# Designing a nanobody against phosphoglycerate dehydrogenase

The target is phosphoglycerate dehydrogenase from Bifidobacterium moukalabense, possibly a single domain of it. The binding site is built mostly from helices and loops, with a little strand.

Target sequence: MNNVLSIAWKLEWLQVHGYVREINGEQTLSTKALSLISKVPVVRLRLAVAKGMLEEGNTFHIPEDMLRDMRRGIKELQAKYNTTSMIEILYAEATK

The binder is a nanobody (VHH) of 112 residues.

Starting sequence: EVQLVESGGGLVQAGGSLRLSCVASGITIDNQIMAWYRQPPGNERDWVATIAEFFKLYADSVKGRFTVSRDNAKNTLYLQMNSLEPEDTATYYCWDDNTDIWGQGTLVTVSS

A model of the two together, with the target as the first chain:
Amino acid sequence: MNNVLSIAWKLEWLQVHGYVREINGEQTLSTKALSLISKVPVVRLRLAVAKGMLEEGNTFHIPEDMLRDMRRGIKELQAKYNTTSMIEILYAEATK
Amino acid sequence: EVQLVESGGGLVQAGGSLRLSCVASGITIDNQIMAWYRQPPGNERDWVATIAEFFKLYADSVKGRFTVSRDNAKNTLYLQMNSLEPEDTATYYCWDDNTDIWGQGTLVTVSS
């Protein structure tokens, strides 16, 4: 059943369940959602946000070791689900 | 065939601004994870900024001065560079994470 769901439907589901917010036409991830797609623990992401200034929208200024860990996690999930779609990966992780 | 072509580099005085462009062909960039890297003369390639569908990331060294963006209609990735410093002198490369394709680079020289 889930395999026939459209990207648009999955995005709406993610929005309804608080993983993706739309502000003035710009989509952003909650910290929990970013943790899910990157496999970086949410507490580590929240600490990084608290230490740095967020720019408008979905901007983060992060240490290079966190960048490396986030990229590794994203790549692992891309391989797990055989897709580069962040919506597909996030939906799969959120509904497992 | 996937190609990334950077442009917009040049000579600029410290404190100045430049806007780099990276035009993509052979792929649609609107959902790609893409990044800007730079290689200072005689040094290793350093990460500058990443753009993804739902977030942007920046190295601390460019925080508040550089902005990554893209125009999906033009299939083009941008790097707006403000308050340039001599330490920003480098060849800047556009990179697509999904295909692991790099552009040829565009040289930025910041004079004091």

Both chains are numbered sequentially, without an antibody numbering scheme. All structures and changes in binding here are computed, not measured. Each trial mutates the working design, meaning the best one so far, and is compared with it.

## Trial 1: W95L + D97S

In the binder's CDR3, W95 lies against target R71. D97 forms salt bridges with target R71 and K75, plus a hydrogen bond involving backbone with K75. Is predicted binding worse or better with W95L + D97S?

Much worse, and the model cannot place the variant reliably. Losing either the broad ring or the negative charge could be responsible.

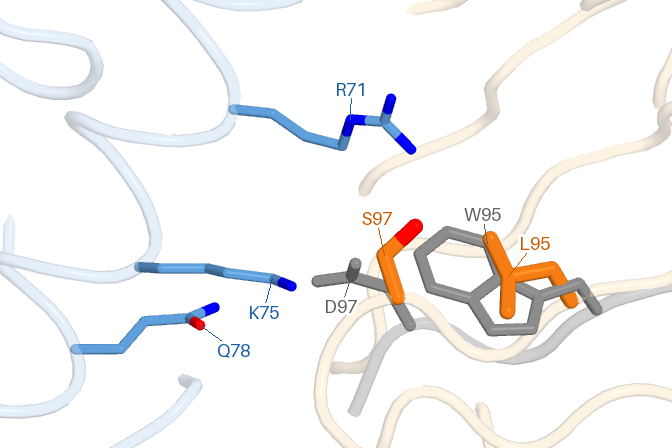
W95L + D97S near target R71, K75 and Q78, with old side chains gray, new ones orange and target residues blue. Dashes in these pictures mark polar contacts in a single prediction; the discussion ignores those that don't recur across predictions.

## Trial 2: F54Q

Binder F54, in CDR2, nestles among target L11, Q27, L29, M86 and I87. Should we expect F54Q to bind worse than the working design?

Yes, far worse, with no dependable pose. These neighbors are mostly hydrophobic, so a polar amide probably makes a poor substitute for the phenyl ring.

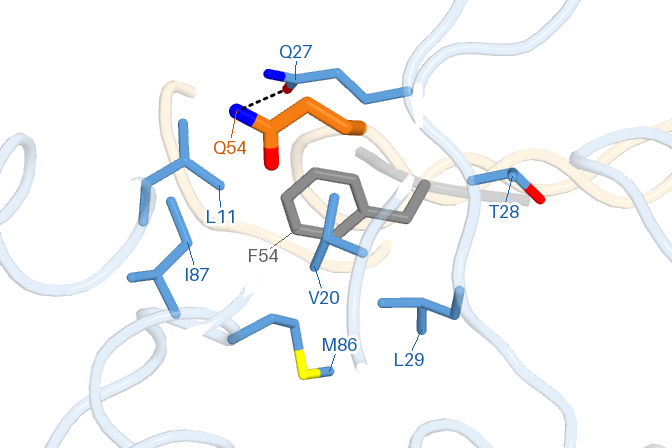
F54Q among target L11, Q27, L29, M86 and I87.

## Trial 3: F54S + F55L

Next to F54 and its hydrophobic patch, binder F55 touches target L29, L34 and M86. Is F54S + F55L predicted to bind more strongly?

No, it appears to bind much more weakly, and its placement is uncertain. Serine would leave most of the ring's space empty, though the two mutations cannot be separated here.

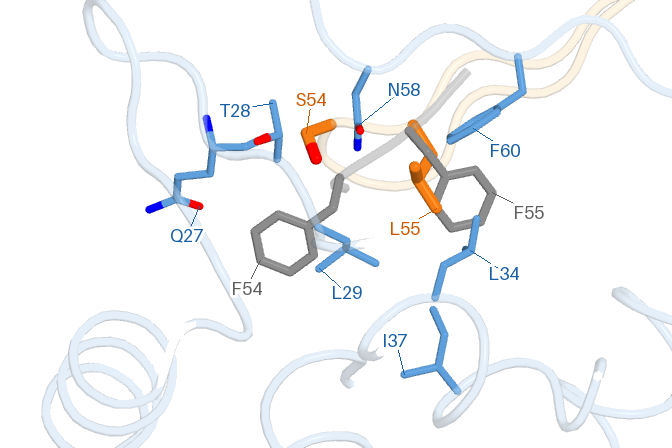
F54S + F55L laid onto the working design's pose, near target Q27, L29, L34 and F60.

## Trial 4: F54Y + F55T

The same two CDR2 rings, which share target L29 and M86, now become tyrosine and threonine. Is F54Y + F55T predicted to be the better binder?

No, it is predicted to be far worse, and no convincing complex emerges. Both mutations bring a hydroxyl to a greasy surface, where it may lose its water without finding a partner.

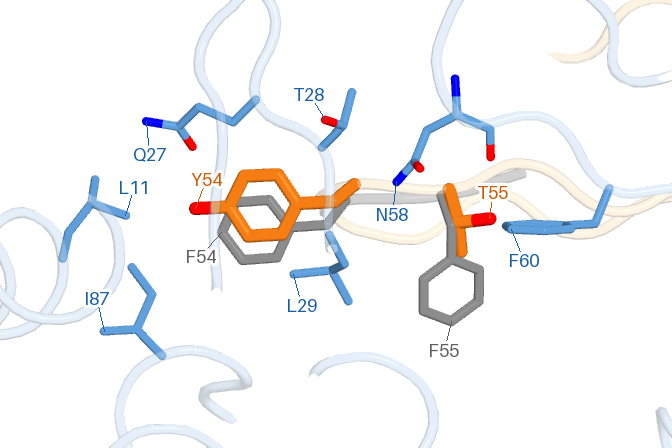
F54Y + F55T laid onto the working design's pose, near target Q27, L29, F60 and I87.

## Trial 5: E53Q + D97N

Binder E53, in CDR2, only grazes target M86 and I87, while D97 pairs with target R71 and K75. Is the target expected to be bound less tightly after E53Q + D97N?

Yes, less tightly, and the pose is doubtful. Each mutation keeps the shape but removes a charge. The salt bridges of D97 are the likelier loss, although E53Q may contribute.

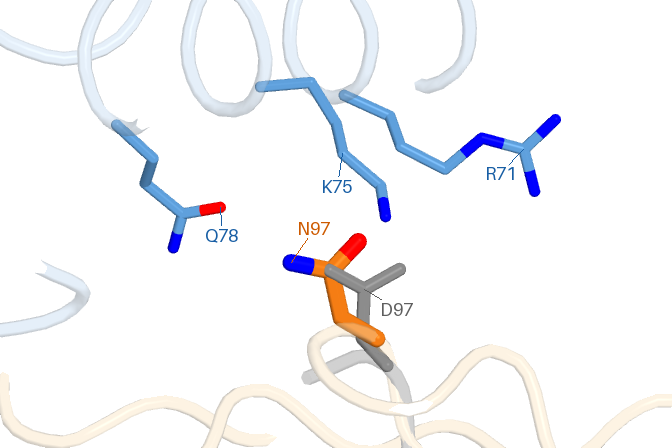
D97N beside target R71, K75 and Q78.

## Trial 6: F55L + Y58H

In CDR2, F55 contacts target L29, L34 and M86. Y58 rests on target T59 and H61 and makes a backbone-to-backbone hydrogen bond with F60. Does F55L + Y58H make the modelled binder stickier?

Yes, stickier, and this becomes the working design. L55 keeps only L34, while H58 keeps T59 and H61 without the backbone bond. Binder K56 gains a salt bridge to target E26, and F54 loses M86. Smaller side chains may let the loop settle differently, but neither mutation can take the credit alone.

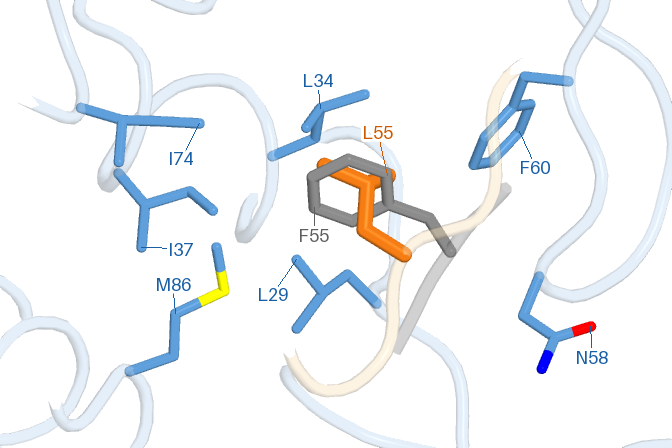
F55L among target L29, L34, I37, F60 and M86.

## Trial 7: F54W + L57V

Binder F54 now touches target L11, V20, Q27, T28, L29 and I87. L57, also in CDR2, meets target I62. Is predicted binding worse or better with F54W + L57V?

Far worse, with no trustworthy pose. Tryptophan may be too bulky for this spot, and valine, which branches close to the backbone, may also fit poorly.

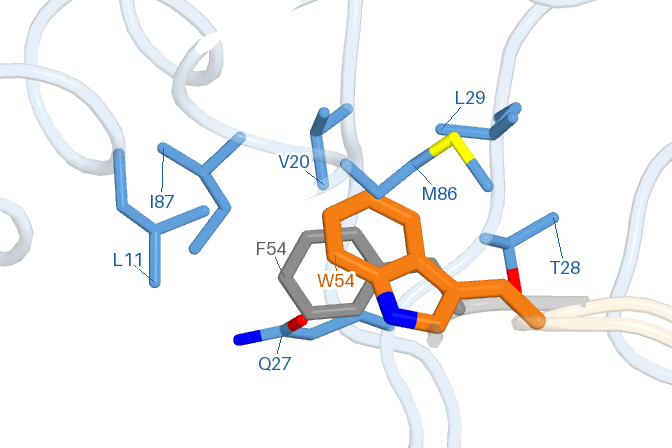
F54W among target L11, V20, Q27, T28, L29 and I87.

## Trial 8: T28D + H58Y

Binder T28, in CDR1, has no consistent contact with the target, and H58 lies against target T59 and H61. Should T28D + H58Y be expected to bind worse than the working design?

Yes, worse. D28 also has no lasting contact. Y58 regains the backbone bond with target F60 and keeps T59, but loses H61. This hints that histidine suits position 58, though an indirect effect of the added charge remains possible.

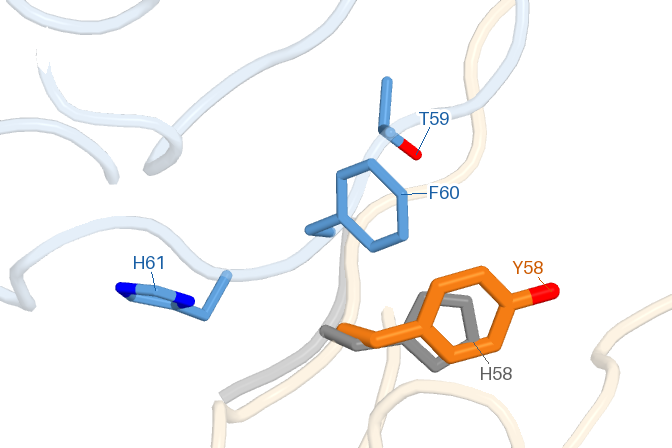
H58Y beside target T59, F60 and H61.

## Trial 9: N31T

Binder N31, in CDR1, leans on T84 in a target loop. Is N31T predicted to bind more strongly?

Yes, it appears to, and the mutation is carried forward. T31 hydrogen-bonds to T84 and packs against both T84 and S85. Elsewhere, binder F54 trades target L11 for M86, and L57 reaches target M70. Threonine probably suits this small polar patch because it offers a hydroxyl for bonding and a methyl for packing.

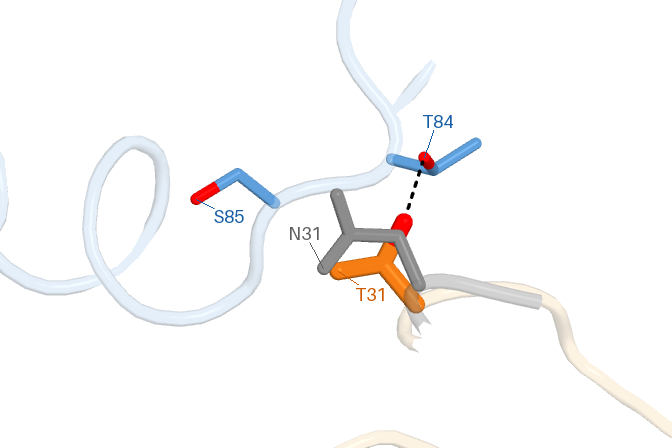
N31T beside target T84 and S85.

## Trial 10: F54M + L57V

Binder F54 sits against target Q27, L29, M86 and I87, and L57 against target F60, I62 and M70. Is F54M + L57V predicted to be the better binder?

No, it is predicted to be much worse, and its position is unresolved. Methionine is hydrophobic but lacks a flat, rigid face, which may matter here. As in trial 7, L57V clouds the interpretation.

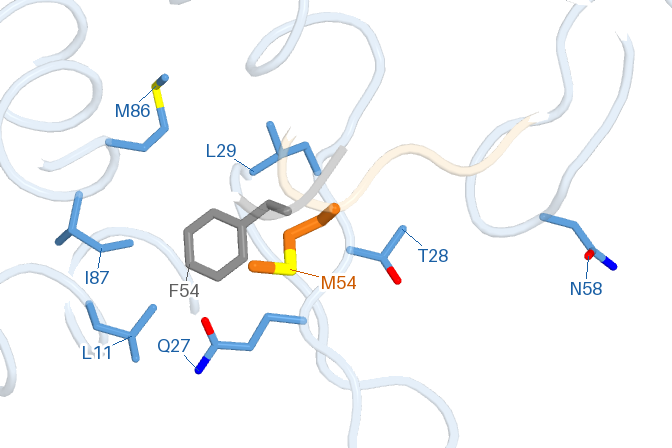
F54M among target Q27, L29, M86 and I87.

## Trial 11: L55M + L57A

Binder L55 touches target L34 and F60, while L57 touches target F60, I62 and M70. Is the target expected to be bound less tightly after L55M + L57A?

No, more tightly, so both mutations join the working design. M55 reaches target I62 and I74, and A57 meets I62 and L67. Binder I33 picks up target K75, and binder T50 picks up L67. Backbone pairing shifts too: binder F54 bonds to target F60, while the bonds from K56 to target N58 and from H58 to F60 are absent. A flexible methionine near a small alanine may let CDR2 reseat against the helices.

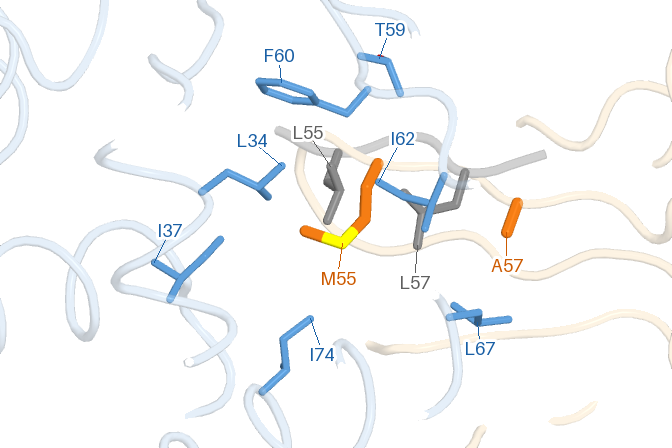
L55M + L57A near target L34, F60, I62, L67 and I74.

## Trial 12: Q32N + I33T

In CDR1, Q32 just brushes target T84, and I33 packs against target I74 and K75. Does Q32N + I33T make the modelled binder stickier?

No, far less sticky, and the model finds no reliable arrangement. Threonine is smaller and more polar than isoleucine, so it may cover the helix poorly, but Q32N could share the blame.

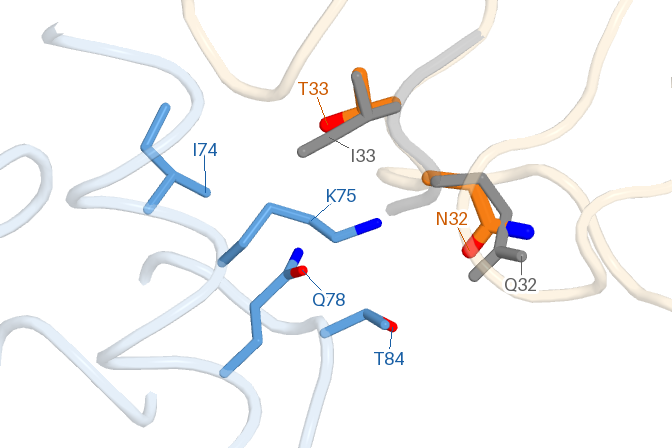
Q32N + I33T laid onto the working design's pose, near target I74, K75, Q78 and T84.

## Trial 13: D97Q

Binder D97 packs against target R71 and K75, forms salt bridges with both, and keeps its hydrogen bond to K75. Is predicted binding worse or better with D97Q?

Much worse. Q97 makes only a hydrogen bond to R71, binder I33 loses K75, and CDR2 shifts its backbone bonding toward target T59. A neutral amide apparently cannot replace a carboxylate that engages two positive residues.

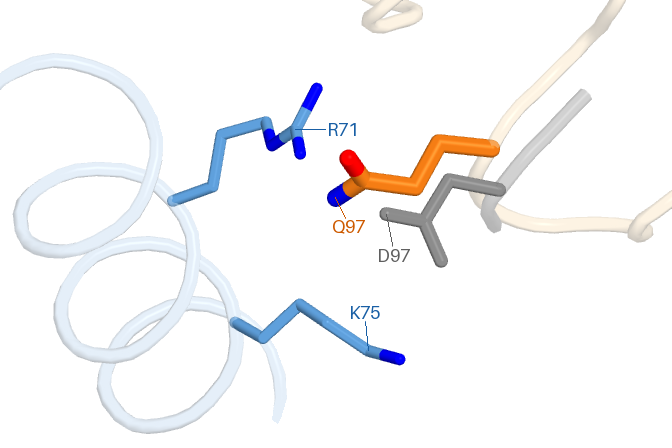
D97Q beside target R71 and K75.

## Trial 14: K56G

Binder K56, in CDR2, touches target T59, and its backbone hydrogen-bonds to the backbone of target F60 and I62. Should we expect K56G to bind worse than the working design?

Yes, far worse, and the pose becomes uncertain. Glycine can in principle make the same backbone bonds, but it loses the side-chain contact and may leave the loop too flexible to hold them.

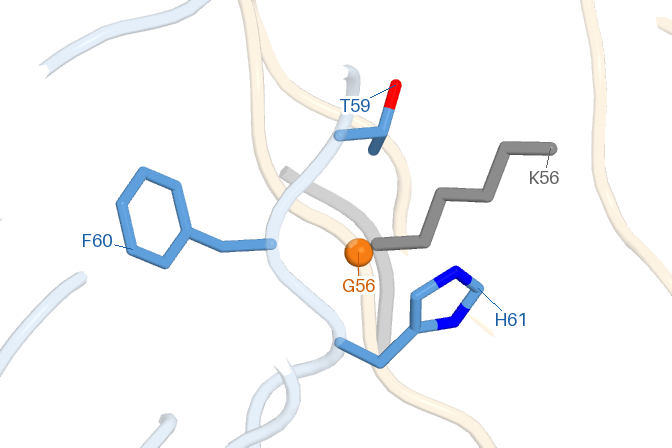
K56G laid onto the working design's pose, near target T59, F60 and H61.

## Trial 15: M55F + D97N

Binder M55 contacts target I62 and I74, and D97 bridges target R71 and K75. Is M55F + D97N predicted to bind more strongly?

No, it appears to bind far more weakly. F55 spreads across target I37, T59, I62, L67, M70, I74 and M86, but N97 hardly reaches R71 and K75. Binder F54 also loses its backbone bond to target F60. The extra packing does not seem to repay the lost salt bridges, and the ring itself may displace the loop.

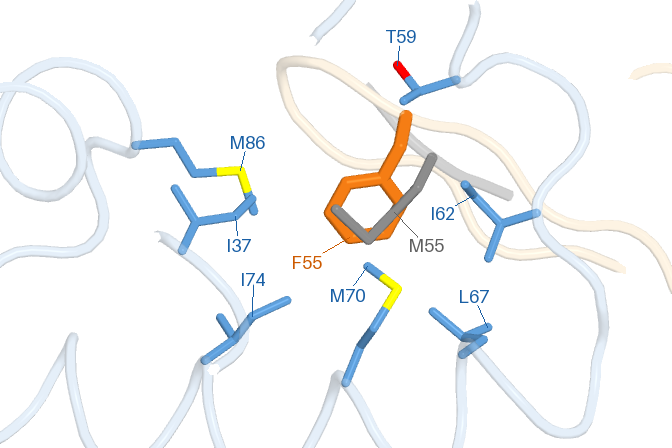
M55F among target I37, T59, I62, L67, M70, I74 and M86.

## Trial 16: T31V + F54Y

Binder T31 hydrogen-bonds to target T84 and touches S85. F54 contacts target Q27, L29, M86 and I87, with a backbone bond to F60. Is T31V + F54Y predicted to be the better binder?

No, it is predicted to be much worse, without a credible pose. Valine removes a hydroxyl that has a partner, and tyrosine adds one among mostly hydrophobic residues. Either could be costly.

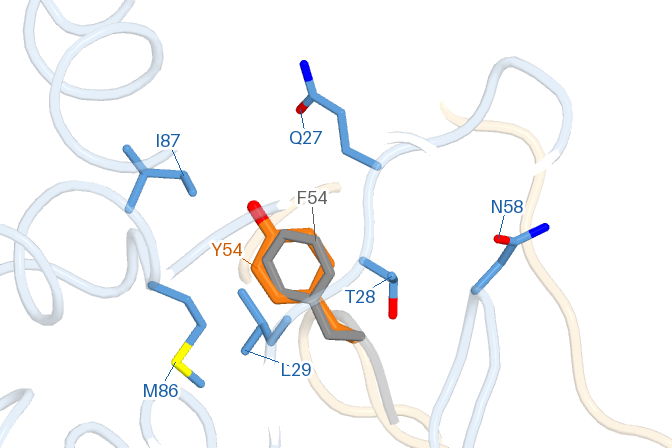
F54Y laid onto the working design's pose, near target Q27, L29, M86 and I87.

## Trial 17: F54Y + D97N

Binder F54 occupies the patch around target L29, M86 and I87, while D97 holds target R71 and K75. Is the target expected to be bound less tightly after F54Y + D97N?

Yes, much less tightly. Y54 keeps Q27, L29 and M86 but loses I87 and the backbone bond to F60. N97 merely touches K75. Binder M55 gains target L34 and F60, which seemingly cannot make up for weakening both regions.

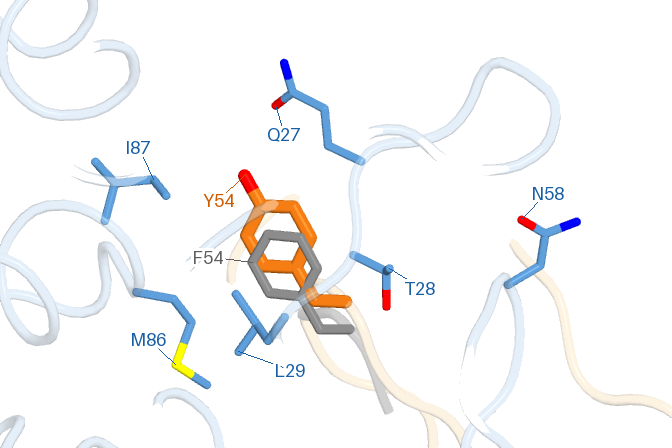
F54Y among target Q27, L29, M86 and I87.

## Trial 18: D97E

Binder D97 meets target R71 and K75 through packing, salt bridges and the hydrogen bond to K75. Glutamate carries the same charge on a longer chain. Does D97E make the modelled binder stickier?

No, far less sticky. E97 keeps both salt bridges but loses the packing and the hydrogen bond, and binder I33 lets go of target I74 and K75. The extra methylene probably holds the binder away from the helix, so length seems to matter as well as charge.

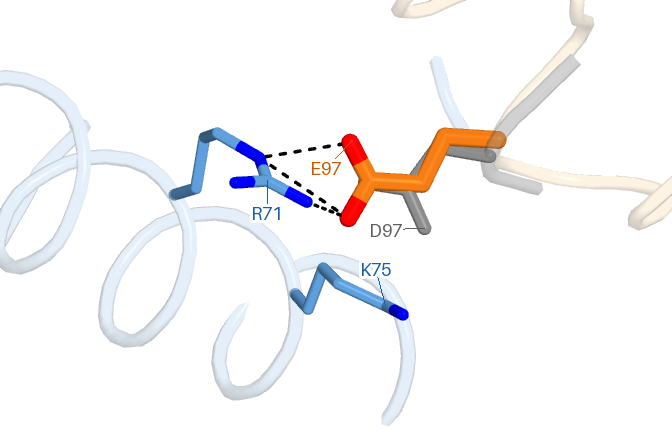
D97E beside target R71 and K75.

## The final design

The best design overall comes from trial 11. It differs from the start by N31T + F55M + L57A + Y58H and is predicted to bind far better, with a confidently modelled interface.

Final sequence: EVQLVESGGGLVQAGGSLRLSCVASGITIDTQIMAWYRQPPGNERDWVATIAEFMKAHADSVKGRFTVSRDNAKNTLYLQMNSLEPEDTATYYCWDDNTDIWGQGTLVTVSS

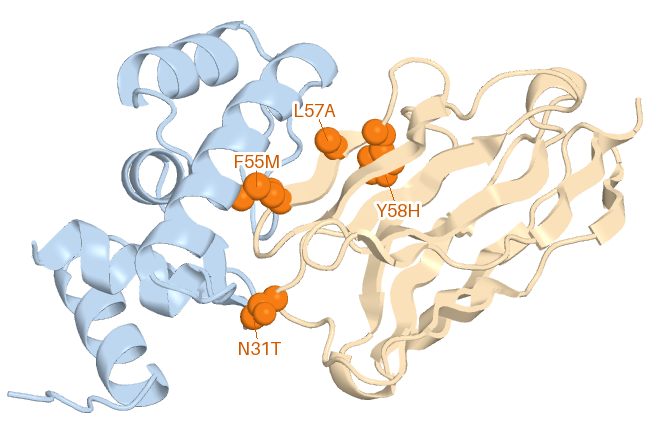
The whole final complex, with the target pale blue, the binder pale orange and the side chains that differ from the start as orange spheres.

## What this target wants from a binder

The predictions favor phenylalanine at binder position 54, against target Q27, L29, M86 and I87, and aspartate at 97, against target R71 and K75. Every variant that changes either fares worse, although only F54Q, D97Q and D97E test them alone.

In CDR2, the models favor a flexible hydrophobic methionine at 55 paired with a small alanine at 57, facing target I62, L67 and I74. They retain lysine at 56, whose backbone pairs with target F60 and I62. The case for histidine at 58 is weaker, since it is never tested alone and has no clear contact in the final model. In CDR1, they favor threonine at 31, bonding to target T84, and retain hydrophobic isoleucine at 33, against target I74 and K75.

The predictions argue against polar or differently shaped residues at 54, a neutral or longer side chain at 97, and glycine at 56. They also caution against accepting broader hydrophobic packing at the cost of well-placed salt bridges.